# Side-chain replacements in an antibody Fv against holo-[acyl-carrier-protein] synthase

The binder covered a largely helical surface of holo-[acyl-carrier-protein] synthase from Gammaproteobacteria, where arginines and phenylalanines lay beside a short stretch of strand and several acidic residues.

Target sequence: MIYGTGVDLTTISRIRRAHERFGERFARRFLHAEEWLQYTRHNRPERFLAKRFAVKEAAVKALGTGERQGVLLSDFYVIHDALGRPELHADGEAACLCRRHGIDALHVSLSDEGDTVAAFVILECR

Starting Fv: VH: QVQLQESGPGLVKPSETLSLTCTVSGFSVGNELLHWVRQAPGKGLEWLGVIFSKVIERYNTPFTSRLTISVDTSKNQFSLKLSSVTAADTAVYYCARDDDDYLDHWGQGTLVTVSS VL: EIVLTQSPDFQSVTPKEKVTITCRASQSVSSKLHWYQQKPDQSPKLLIKHASTLESGIPSRFSGSGSGTDFTLTINSLEAEDAATYYCQQSYSAKSTFGQGTKLEIK

All structures and outcomes here came from computational prediction, and none was measured in a laboratory. Binder residues carry the label HC (heavy chain) or LC (light chain), and unlabelled residues belong to the target. Numbering is sequential along each chain and follows no antibody scheme.

## Polar contacts of the HC loops

The first candidate changed HC aspartate 100 to glutamine, and its predicted effect was to weaken binding. In the starting design, this CDR-H3 aspartate rested against Arg17. The variant could not be placed reliably on the target, so its contacts offered no explanation.

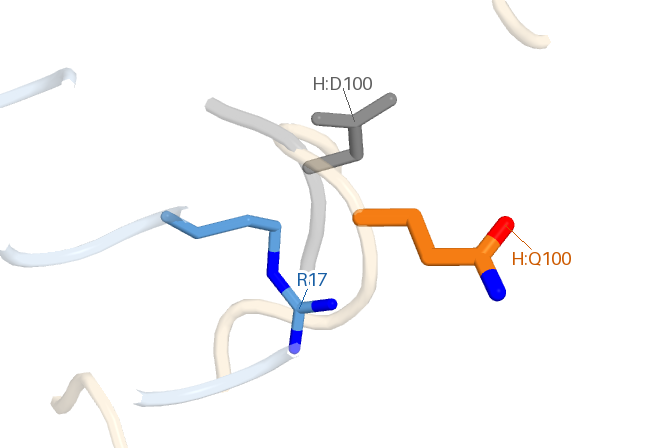
HC aspartate 100 to glutamine near Arg17, with the old side chain in gray, the new one in orange and target residues in blue. Dashes in these pictures mark polar contacts in a single prediction; the text counts only contacts that most of the models share.

When introduced into the starting design, HC serine 53 to asparagine and LC serine 91 to aspartate left predicted binding about the same. HC Asn53 stayed against Phe53 and added a hydrogen bond to Glu57, while LC position 91 still only grazed Arg21. Elsewhere, LC Ala94 gained a backbone hydrogen bond to Arg21, but CDR-H3 lost bonds to Arg17 and Arg21, possibly cancelling the gains.

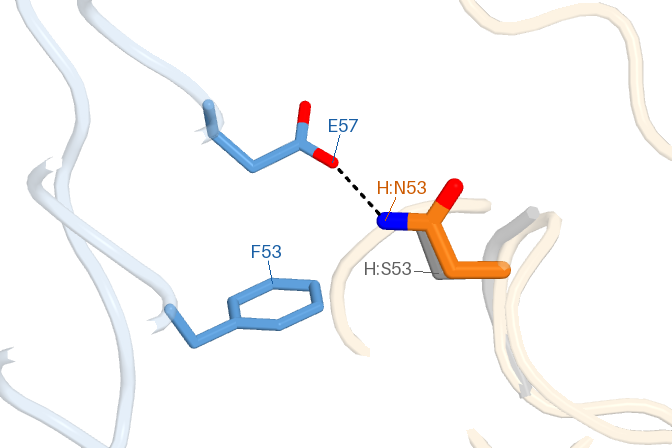
HC serine 53 to asparagine, with Phe53 and Glu57.

Binding was evaluated for HC glycine 30 to arginine with HC glutamate 32 to threonine, which helped in the prediction. HC Arg30 reached the strand, forming a salt bridge with Asp8 and a hydrogen bond to the Leu9 backbone, although it approached the similarly charged Lys61. HC Thr32 gave up a salt bridge to Arg14. Neither replacement could be credited alone, and both entered the running best.

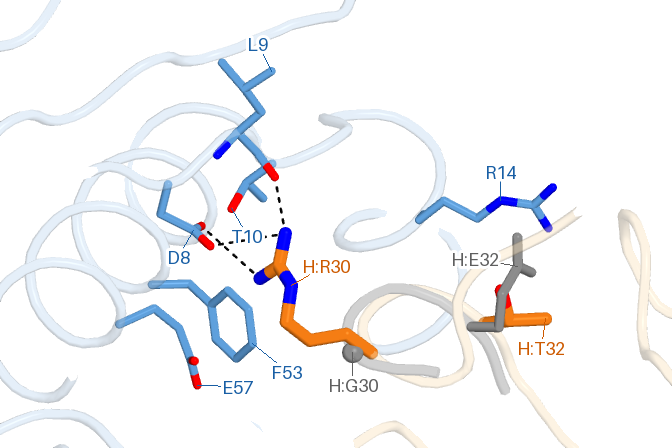
HC glycine 30 to arginine and glutamate 32 to threonine, with Asp8, Leu9 and Arg14.

Changing HC aspartate 98 to leucine worsened modelled binding. Leucine still lay against Arg21 but could not reproduce the aspartate's salt bridge, which suggested that charge pairing mattered more here than nonpolar contact.

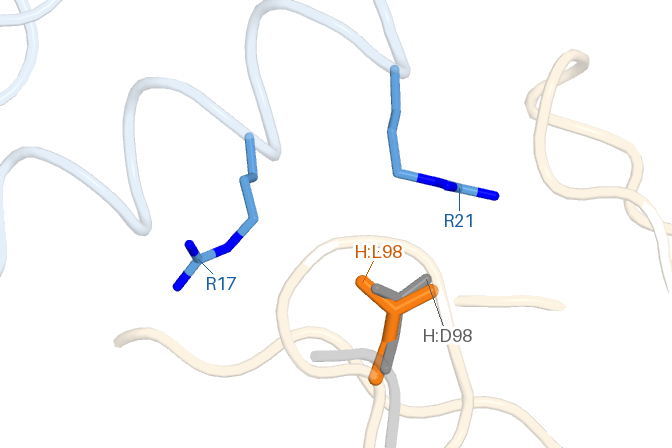
HC aspartate 98 to leucine, with Arg17 and Arg21.

What HC lysine 54 to asparagine and HC aspartate 101 to glycine did to predicted binding was strengthen it, and both were carried forward. The pair removed salt bridges to Glu67 and Arg21, respectively, and HC Asp100 lost another to Arg17. In return, LC Ala94 met Phe22, and HC Arg97 no longer sat near the like charge of Arg14. These mixed changes did not readily explain the improvement.

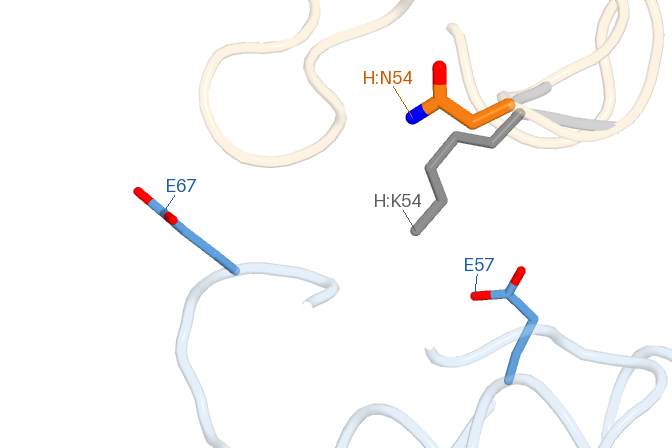
HC lysine 54 to asparagine, with Glu57 and Glu67.

## The strand and the neighbouring helical face

When introduced into the running best, HC leucine 33 to valine and HC aspartate 100 to asparagine impaired computed binding. The shorter valine kept Phe22 but lost Arg17, while the asparagine removed a negative charge near Glu20. HC Asp99 also lost its backbone hydrogen bond to Arg17. New LC backbone bonds to Arg21 apparently did not compensate.

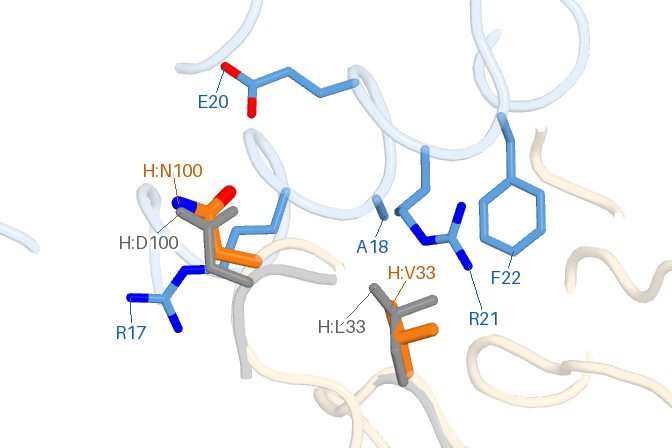
HC leucine 33 to valine and aspartate 100 to asparagine, with Arg17, Glu20 and Phe22.

Binding was evaluated for HC arginine 30 to serine with HC asparagine 31 to alanine, a pair predicted neither to help nor to hurt. The bonds to Asp8 and Leu9 disappeared, as did the unfavorable proximity to Lys61. HC position 31 shifted from Arg14 to Phe53, and CDR-H2 gained packing against Phe30 and Phe53, perhaps balancing the losses. The running best stayed unchanged.

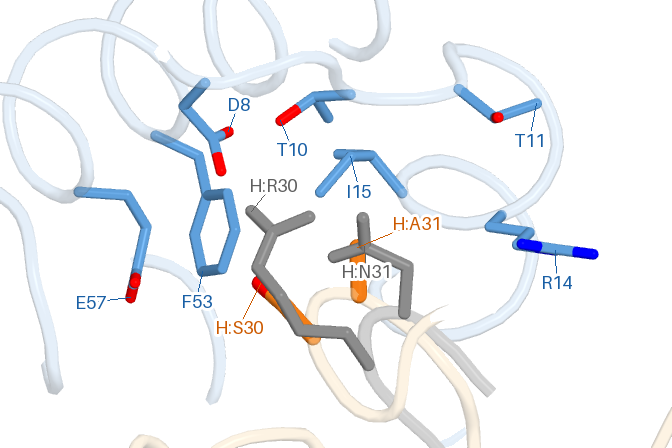
HC arginine 30 to serine and asparagine 31 to alanine, with Asp8, Arg14 and Phe53.

Changing HC phenylalanine 52 to isoleucine made predicted binding far worse. The aromatic ring had nestled among Arg14, Ile15, Ala18 and Phe26, whereas the variant had no dependable binding geometry. A smaller, branched side chain probably could not fill the same space, despite being hydrophobic.

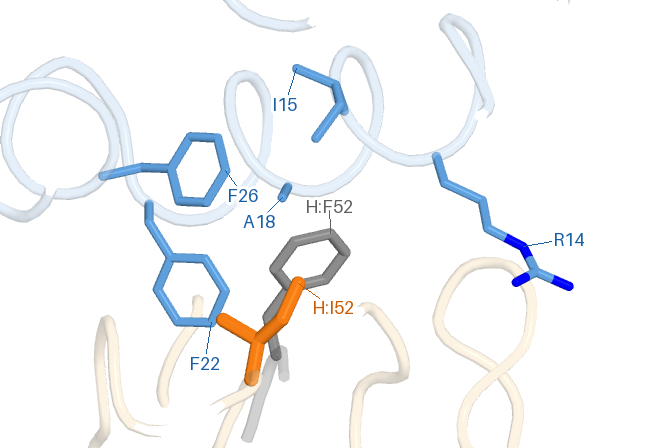
HC phenylalanine 52 to isoleucine, with Arg14, Ile15, Ala18 and Phe26.

The expected effect of HC threonine 32 to glutamine with HC valine 55 to tryptophan was to weaken binding. The glutamine lost the threonine's hydrogen bond to Arg14, and HC Asn31 also stopped packing there. The tryptophan retained Phe53 and the backbone bond to Arg29 but exchanged Phe26 for Leu73. Either replacement could have been responsible.

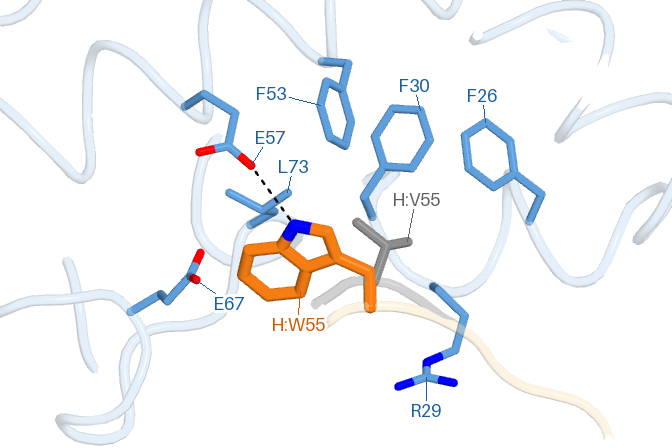
HC valine 55 to tryptophan, with Phe26, Arg29, Phe53 and Leu73.

When introduced together, HC arginine 30 to glycine and HC serine 53 to tryptophan severely impaired predicted binding. The arginine that had bonded to Asp8 and Leu9 was gone, and the complex could not be modelled with confidence. Because the starting design had accommodated HC Gly30, the tryptophan may have fitted poorly near Phe53, but its effect was not isolated.

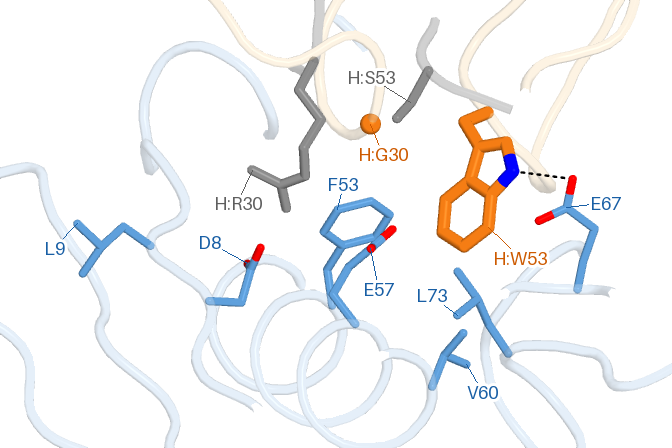
HC arginine 30 to glycine and serine 53 to tryptophan, with Asp8, Leu9 and Phe53.

Binding was computed for HC threonine 32 to serine with HC phenylalanine 52 to methionine, which hurt it greatly. The original residues had supplied a hydrogen bond to Arg14 and aromatic packing against the helical face, and no reliable arrangement emerged without them. Together with the isoleucine result, this pointed to a need for the ring, although the serine may have contributed.

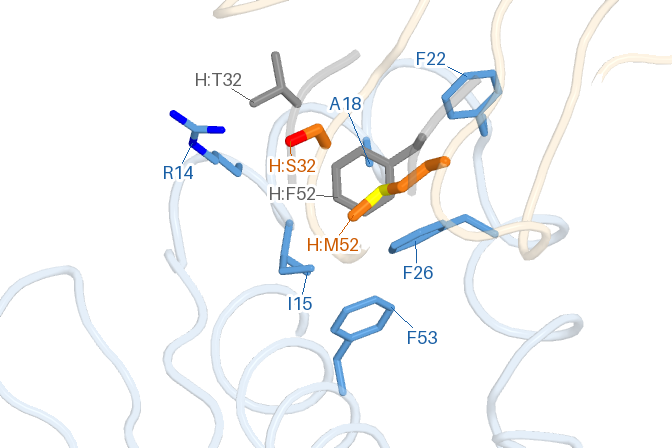
HC threonine 32 to serine and phenylalanine 52 to methionine, with Arg14, Ile15, Ala18 and Phe26.

Another candidate combined HC leucine 33 to valine with HC glycine 101 to serine, which worsened predicted binding. The valine touched Ala18 in place of Arg17 and Phe22, while the serine, like glycine, hardly reached Arg21. The LC traded packing against Arg21 for a backbone hydrogen bond. Both candidates carrying HC Val33 had thus fallen short, suggesting that leucine fitted better, though valine was never tested alone.

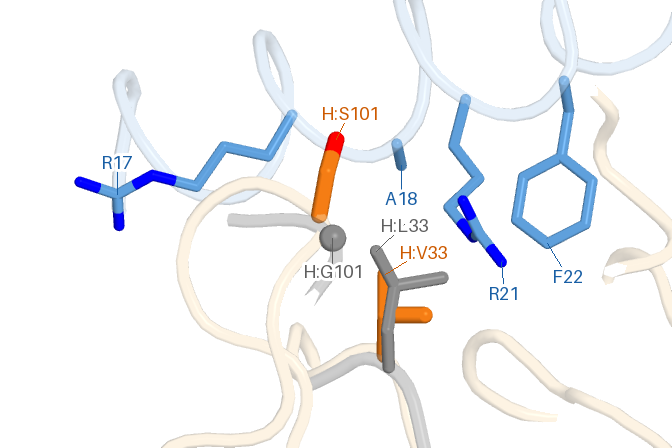
HC leucine 33 to valine and glycine 101 to serine, with Arg17, Ala18, Arg21 and Phe22.

## CDR-H2 opposite Arg25 and Arg29

What HC arginine 58 to glutamate did to modelled binding was strengthen it. The arginine had leaned on Phe22 but placed a positive charge beside Arg25. Glutamate gave up that packing and formed a salt bridge with Arg25, so turning repulsion into attraction was the likely benefit. This replacement joined the running best.

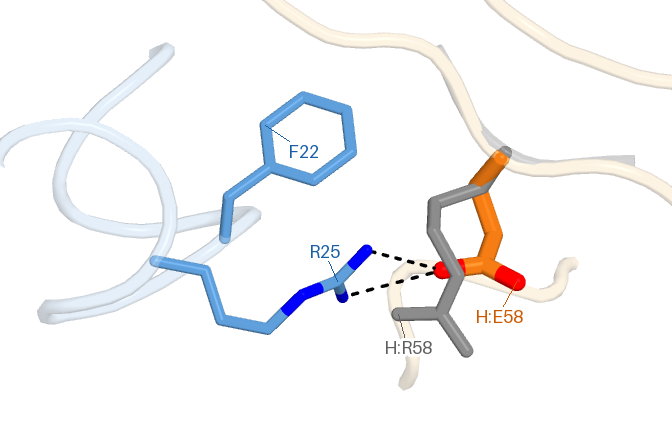
HC arginine 58 to glutamate, with Phe22 and Arg25.

When introduced into this binder, HC isoleucine 56 to arginine sharply impaired predicted binding. The isoleucine had fitted against Phe22, Arg25, Phe26 and Arg29. Arginine lost Phe26 and brought its charge close to both target arginines, probably adding repulsion to poorer hydrophobic packing.

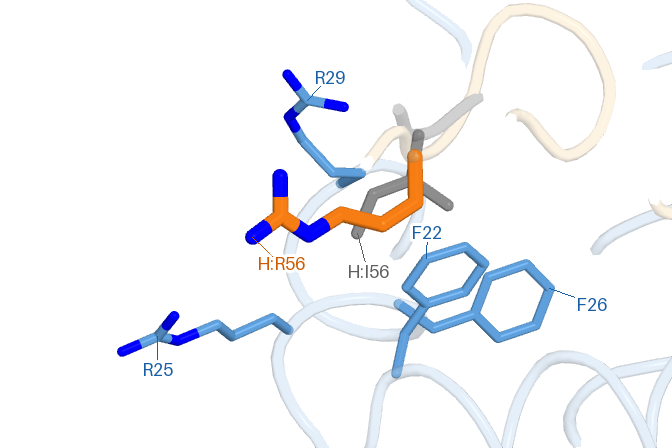
HC isoleucine 56 to arginine, with Phe22, Arg25, Phe26 and Arg29.

## Contacts around Phe53 and Arg17

Binding was evaluated for HC asparagine 31 to histidine with HC serine 53 to tyrosine, which neither helped nor hurt in the prediction. The histidine kept Arg14 and added Thr10 and Phe53. The tyrosine lay against Phe53 and hydrogen-bonded to Glu57 and Glu67. The cost of stripping water from polar groups may have offset these contacts, and the pair was not retained.

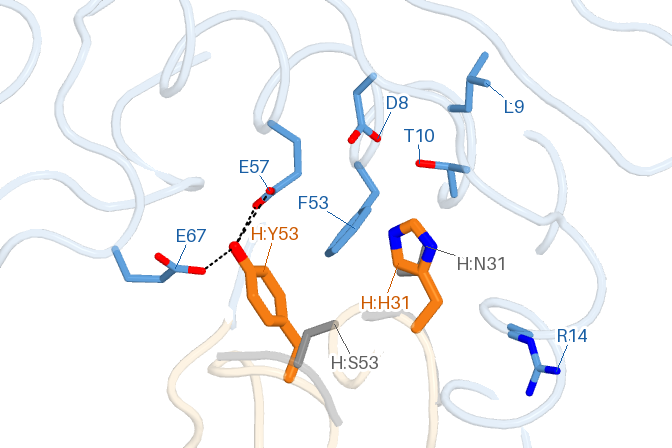
HC asparagine 31 to histidine and serine 53 to tyrosine, with Thr10, Arg14, Phe53, Glu57 and Glu67.

Pairing HC leucine 33 to phenylalanine with HC aspartate 99 to asparagine worsened expected binding. The phenylalanine extended beyond Phe22 to Arg17, Ala18 and Arg21, but HC Val50 lost contact with Phe22. The asparagine forfeited both a salt bridge and a backbone hydrogen bond to Arg17. These losses plausibly outweighed the broader packing.

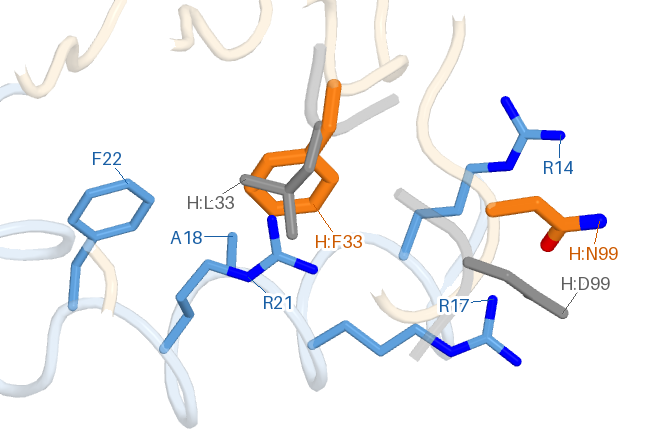
HC leucine 33 to phenylalanine and aspartate 99 to asparagine, with Arg17, Ala18, Arg21 and Phe22.

## The interface as a whole

The best design overall carried five HC replacements: glycine 30 to arginine, glutamate 32 to threonine, lysine 54 to asparagine, arginine 58 to glutamate and aspartate 101 to glycine. Its interface was modelled with confidence, and its predicted binding was far better than that of the starting design.

Its sequence: VH: QVQLQESGPGLVKPSETLSLTCTVSGFSVRNTLLHWVRQAPGKGLEWLGVIFSNVIEEYNTPFTSRLTISVDTSKNQFSLKLSSVTAADTAVYYCARDDDGYLDHWGQGTLVTVSS VL: EIVLTQSPDFQSVTPKEKVTITCRASQSVSSKLHWYQQKPDQSPKLLIKHASTLESGIPSRFSGSGSGTDFTLTINSLEAEDAATYYCQQSYSAKSTFGQGTKLEIK

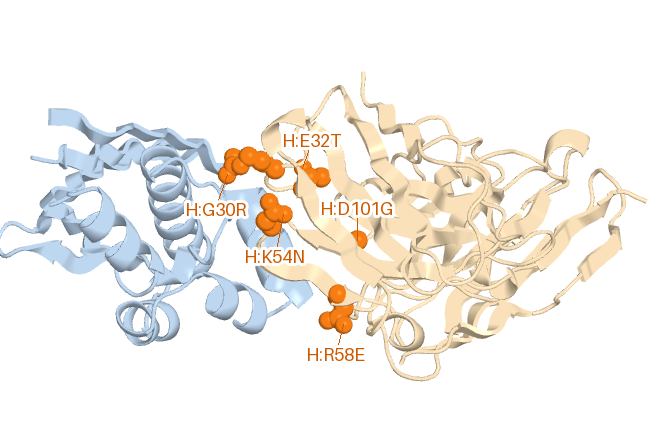
The whole complex, with the target in pale blue, the binder in pale orange and side chains that differ from the start as orange spheres.

The predictions favored a hydrophobic center, with an aromatic HC Phe52 against Ile15, Ala18 and Phe26, and aliphatic HC Leu33, HC Val55 and HC Ile56 covering Phe22, Phe26 and Phe53 between them. Around it they favored acidic partners for the target's arginines: HC Glu58 for Arg25 and HC Asp98 for Arg21, each supported by a single replacement, and less directly HC Asp99 for Arg17 and HC Glu57 for Arg29. HC positions 30, 31 and 53 tolerated several paired replacements, and extra contacts there brought no assured gain. The predictions argued against losing the ring at HC position 52, removing the charge at HC position 98, or placing positive side chains opposite Arg25 and Arg29.